The binder covers a hydrophobic patch, rimmed by charged side chains, on a bacterial Activator of Hsp90 ATPase homologue 1/2-like C-terminal domain-containing protein.

Target sequence: MTTTSHRTATTSDRELVLTRHIEAPREKLFKAWTTPELLTQWFAPKPWSTPRAELDVRPGGANFVVMRGPDGTDFPNRGVYLEVVPNERLVFTDAYTEAWKPSEKPFMTVVLTFEEEAGPNGPGTRYTARVMHWTVADREAHEKMGFHEGWGQCTDQLAELVGAPKPTA

Starting minibinder, 72 residues: GKSKKFNFYPFFPKILMQSDVEKVKKFFRSMSPDDLEKLQEILEDYLKKSPDADDEDLKEILDFIKRLRRRR

Co-folded model of the target and the binder:
Amino acid sequence: MTTTSHRTATTSDRELVLTRHIEAPREKLFKAWTTPELLTQWFAPKPWSTPRAELDVRPGGANFVVMRGPDGTDFPNRGVYLEVVPNERLVFTDAYTEAWKPSEKPFMTVVLTFEEEAGPNGPGTRYTARVMHWTVADREAHEKMGFHEGWGQCTDQLAELVGAPKPTA
Amino acid sequence: GKSKKFNFYPFFPKILMQSDVEKVKKFFRSMSPDDLEKLQEILEDYLKKSPDADDEDLKEILDFIKRLRRRR
Repeated sequence: MTTTSHRTATTSDRELVLTRHIEAPREKLFKAWTTPELLTQWFAPKPWSTPRAELDVRPGGANFVVMRGPDGTDFPNRGVYLEVVPNERLVFTDAYTEAWKPSEKPFMTVVLTFEEEAGPNGPGTRYTARVMHWTVADREAHEKMGFHEGWGQCTDQLAELVGAPKPTA
Repeated sequence: GKSKKFNFYPFFPKILMQSDVEKVKKFFRSMSPDDLEKLQEILEDYLKKSPDADDEDLKEILDFIKRLRRRR
């Protein structure tokens, strides 16, 4: 077997990517990500829930999201936004817990892009979540713990919130 | 009881890495034996691959999983 793929420790070995076509305008998807009252309705894959979200949506602004496990245990998550381009791009990280305060255990940086993509029934979005990790080991653990299943389910829930059919690859 | 697979998903590894050990243990008591076995394998592999991971919390969590599985 001859392959030209050279796999050294690169950024791509530390990324997980989900991309979907969603039959909704990108403005609705961006709003669902940036409005706390909407985020709490779709963000956590059932049976997890999101009882609370506080979002300061600007570069350097803090985000705070509580995830509640099926047993009722609450897990707060803190991070900061790095980029906010309305309706096009949203980037956040847990490398800081508030402006310029480093976290003790950074895990991931998330890059969301929302590109216009016409669908069979009208305007749509090519929605992409690119999740970057500091190490290959972190990426592997995230994947084995169900990245594809979980982010896929969350994306299905996002589509349902905005009235779109199930997203396609 | 419920045998439904729990969703560890999008930020669950983050929860393990950044949360109070006692909270994590409480959550694990509700997990199925199959999910605990899978999680043990993932954490054992992770600790092998992360030699700079001097994470006493993760080691304590792993020991707790092993003890919990022995009682089932």

All structures and binding effects here are computed, not measured. Each trial makes substitutions in the parent sequence, the best design so far, and only an improvement is carried forward. Residues belong to the binder unless marked as the target's.

## Trial 1

Q: How is binding affected by N7K+K14R?

A: It isn't, really, in the prediction. In helix 1, R14 keeps the salt bridge to target D94 and adds packing against target N77 and M108. Loop residue K7 loses asparagine's hydrogen bonds to target W48 and Q153, so the effects may cancel.

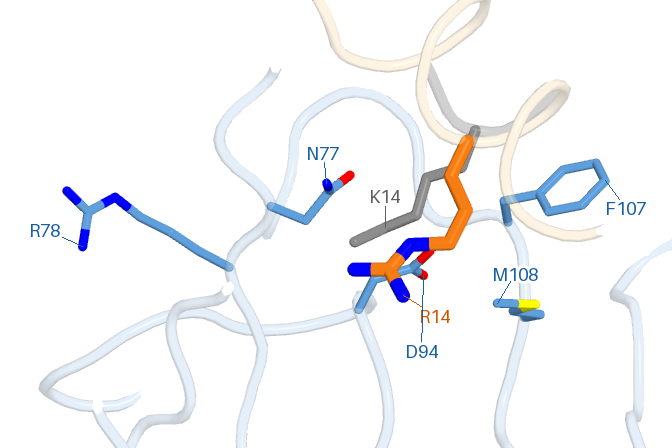
K14R near target D94, F107 and M108, with the old side chain gray, the new one orange and target residues blue. Throughout, dashed lines are the polar contacts of just the one model drawn; the text follows the consensus of the predictions, so the two can differ.

## Trial 2

Q: Is I15K+F27Y a gain, a loss or neutral for binding?

A: Neutral, as modelled. K15 in helix 1 trades hydrophobic contact with target W48 and F75 for a hydrogen bond to target N77. Y27 in helix 2 preserves the aromatic packing and also reaches target D71.

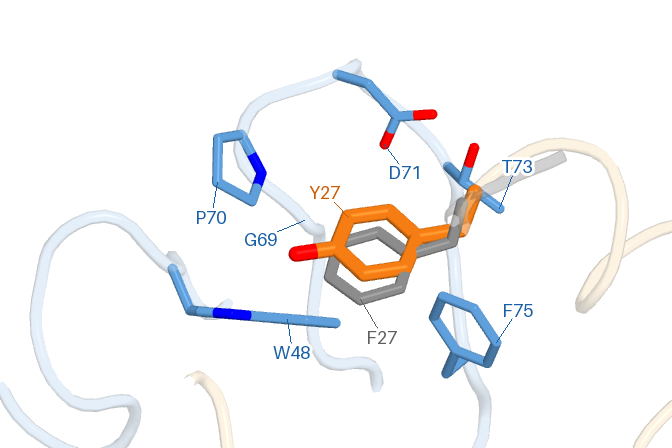
F27Y beside target W48, P70, D71 and F75.

## Trial 3

Q: How does N7I+F11N change affinity for the target?

A: It probably leaves predicted affinity unchanged. I7 gives up its hydrogen bonds, and the small, polar N11 only grazes target F43, M67 and M108, where the loop's phenylalanine nestles. The contacts do not explain why these losses are tolerated.

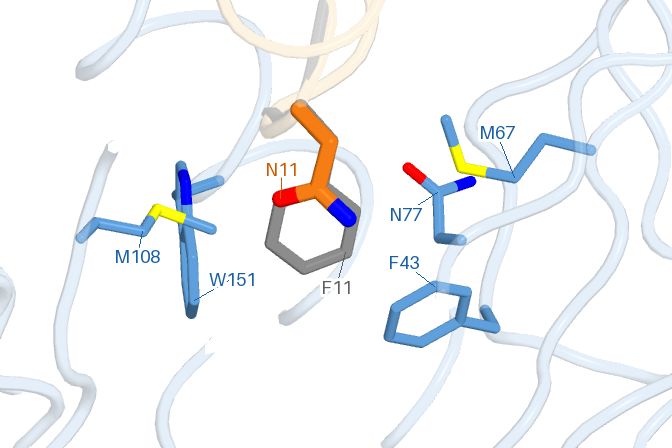
F11N among target F43, M67, N77 and M108.

## Trial 4

Q: With N7L+K14R, does the binder become less sticky toward the target?

A: No, it is predicted to be about equally sticky. R14 retains the salt bridge to target D94 and hydrogen-bonds to the backbone of target R78. That may offset the hydrogen bonds lost with L7, which merely brushes target M145.

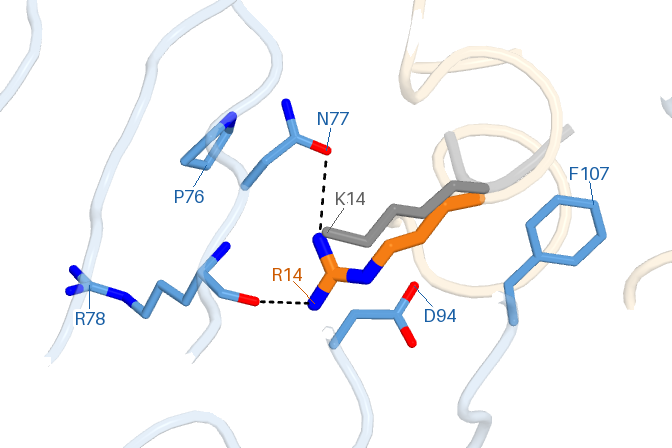
K14R near target R78, D94 and F107.

## Trial 5

Q: What happens to affinity when Y9F+Q40E is introduced?

A: Predicted affinity holds steady. The ring at loop position 9, now without its hydroxyl, leaves target M145, E149 and G150 for target W48 and M67, perhaps an even exchange. Position 40 in helix 3 makes no lasting contact either way.

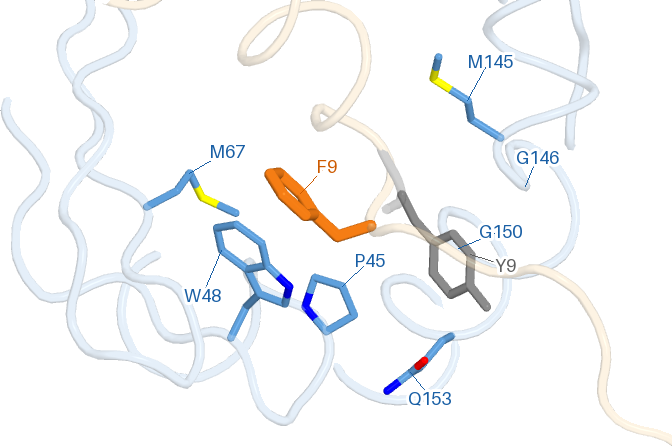
Y9F among target P45, W48, M67 and M145.

## Trial 6

Q: If the parent sequence acquires K14Q+A53R, which way does binding move?

A: Upward, the prediction says, and both substitutions are kept. Neutral Q14 replaces the salt bridge to target D94 with a hydrogen bond and adds packing against target M108. Loop residue R53 forms a salt bridge with target D138, where alanine offers no contact. Either could account for the gain.

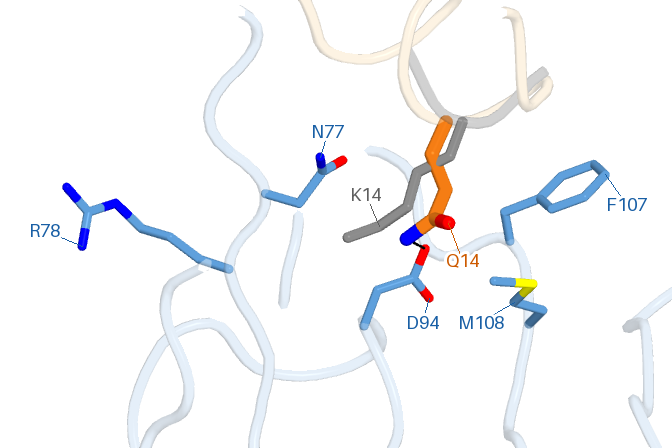
K14Q beside target D94, F107 and M108.

## Trial 7

Q: How is binding affected by I42V+S50W?

A: Very negatively, as computed. The shorter V42 in helix 3 loses target A141, while bulky W50 in the following loop presses against target V136 and A137. The salt bridge from D45 to target K144 disappears, suggesting that the helix is unsettled.

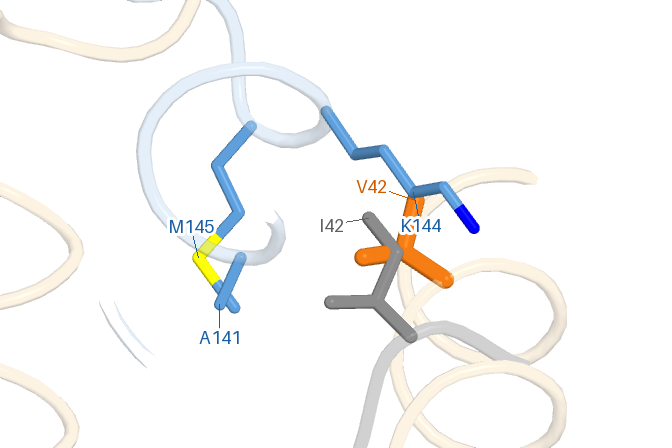
I42V facing target A141, K144 and M145.

## Trial 8

Q: Does Y9P+M17R+K23A count as a gain, a loss or neutral?

A: Neutral for predicted binding. P9 settles against target P45, W48 and M67, and R17 in helix 1 gains a salt bridge to target D138. Possibly balancing this, A23 in helix 2 loses the hydrogen bond to target D74's backbone, and Q14 loses its own to target D94.

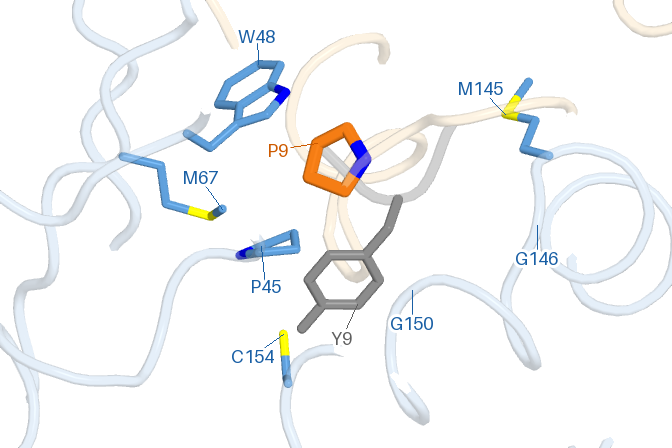
Y9P near target P45, W48 and M67.

## Trial 9

Q: How does M17E+F27I change affinity?

A: It probably lowers it, going by the prediction. Charged E17 loses methionine's packing against target F107. I27 still meets target W48 and F75 but no longer reaches target P70 and D71. Poorer packing at either site could be responsible.

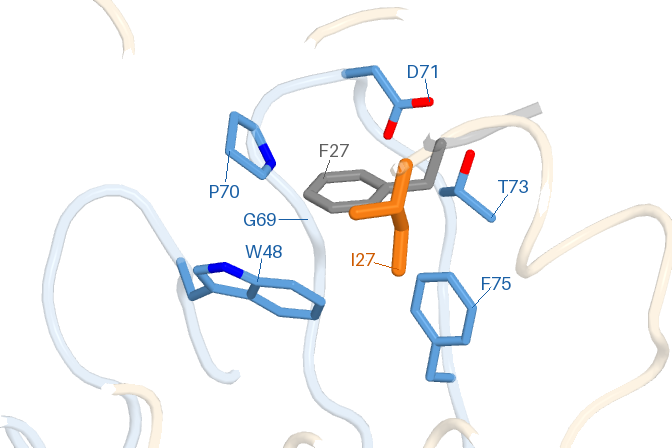
F27I beside target W48, P70, D71 and F75.

## Trial 10

Q: Does Y9P+F11N make the binder less sticky?

A: No, it is predicted to become stickier, and this becomes the parent sequence. P9 exchanges target G150 and W151 for target W48 and M67, and may stiffen the loop. F11 has no stable contact in the outgoing parent, whereas N11 hydrogen-bonds to target N77. Both substitutions appear in earlier neutral trials, so their context seems to matter.

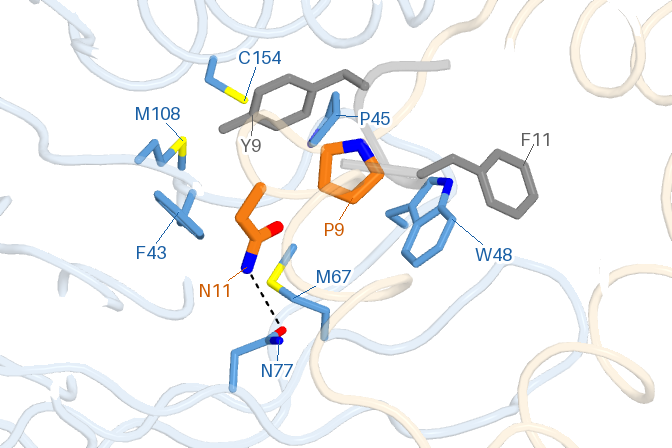
Y9P+F11N among target P45, W48, M67 and N77.

## Trial 11

Q: What happens to affinity with I15M+Y46F+K49L?

A: Computed affinity falls. In helix 3, F46 retains its packing but lacks the hydroxyl that bonds to target D138, and L49 cannot form a salt bridge with target E140. M15 also loses target M67. The acidic rim seems to prefer polar partners, though no single cause is isolated.

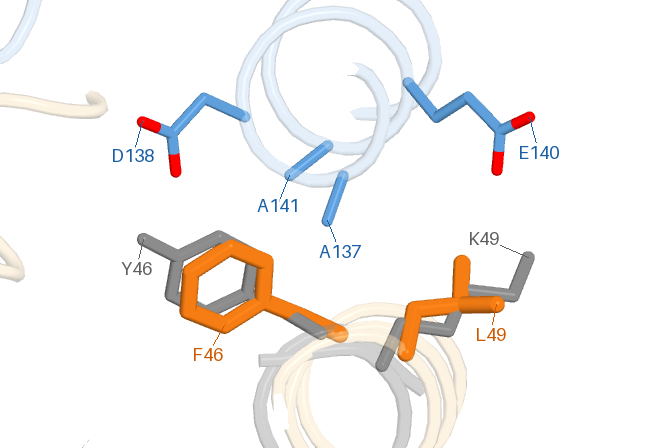
Y46F+K49L facing target A137, D138, E140 and A141.

## Trial 12

Q: If the parent sequence takes on I15F+Q18A+D55E, where does binding go?

A: Sharply downward, as modelled. A18 in helix 1 loses the hydrogen bond to target R78's backbone. Loop residue E55, though still acidic, loses the salt bridge to target K105. F15 keeps its hydrophobic partners, but neighbouring residues shed packing, so its bulk may contribute too.

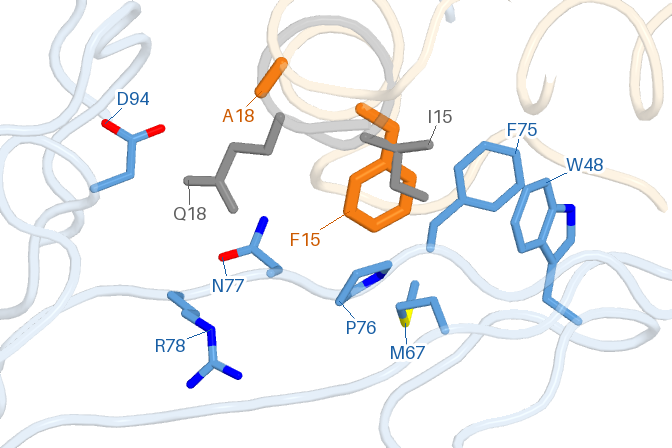
I15F+Q18A near target W48, F75, N77 and R78.

## Trial 13

Q: How is binding affected by F8Y+L16K+Y46M?

A: Negatively, by a large predicted margin. In helix 1, charged K16 abandons leucine's hydrophobic contact with target M145. M46 keeps only target A141, losing the hydrogen bond to target D138. These seem likelier causes than loop position 8, which only skims the target with either ring.

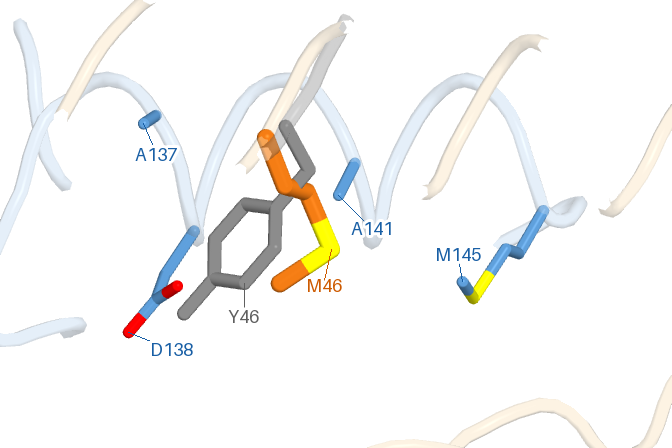
Y46M beside target A137, D138 and A141.

## Trial 14

Q: Is K23A+I42V a gain, a loss or neutral?

A: Neutral, by prediction. A23 swaps lysine's contacts with target T73 and D74 for packing against target F75. V42 retains all of isoleucine's partners. This points toward S50W as the trouble in trial 7, although the parent sequence differs.

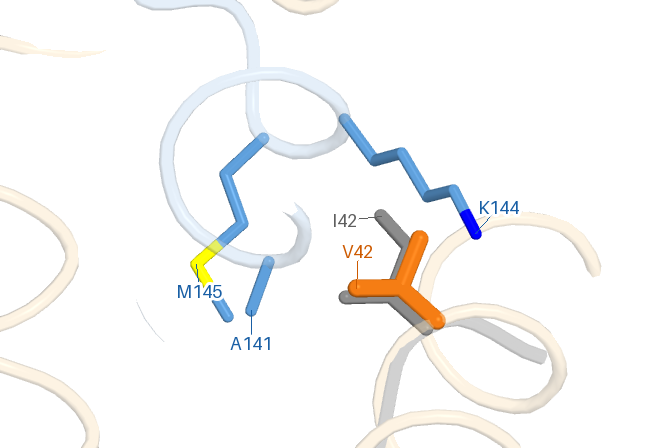
I42V next to target A141, K144 and M145.

## Trial 15

Q: How does F6M+F8Y+K23A change affinity?

A: It probably raises it, according to the model, and all three are kept. Flexible M6 in the loop leaves target M145 for target P47, W48 and P70. Y8 remains peripheral, and A23 again rests against target F75. Since K23A also appears in neutral trials, M6 is a plausible but unproven source of the gain.

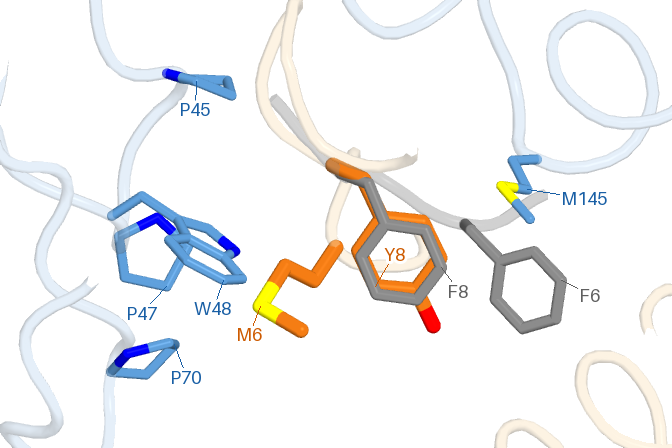
F6M+F8Y, with the old binder laid onto the new pose, near target P47, W48, P70 and M145.

## The resulting design

The best design is that of trial 15, carrying F6M+F8Y+Y9P+F11N+K14Q+K23A+A53R. Its predicted binding is far better than the start's, and its interface is modelled with confidence.

Final sequence: GKSKKMNYPPNFPQILMQSDVEAVKKFFRSMSPDDLEKLQEILEDYLKKSPDRDDEDLKEILDFIKRLRRRR

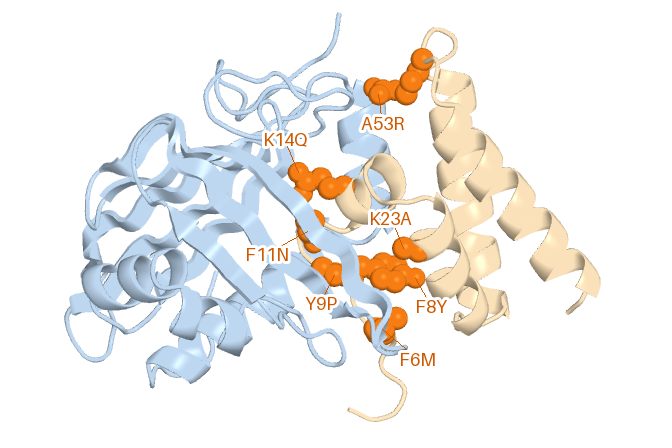
The whole final complex, with the target pale blue, the binder pale orange and side chains that differ from the start as orange spheres.

## What this target wants

The predictions favor nonpolar side chains over the central patch. M6, P9, F12, I15 and F27 surround target W48, P10 meets target F43 and W151, and M17 lies against target F107. P13, L16 and I42 cover target M145.

Around the rim, they favor matched polar groups: Q14 and Q18 for target D94, Y46 for target D138, K49 for target E140, D45 for target K144, and D55 and D57 for target K105. N11 and R53 arrive in improving trials but hold no steady contact in the final model, so their roles are uncertain. Positions 7, 23 and 40 appear tolerant.

The warnings all come from combined substitutions. With that limit, the predictions argue against charge at 16, an acid at 17, losing the ring at 27, bulky aromatics at 15 or 50, and disrupting the polar contacts of 18, 46, 49 and 55.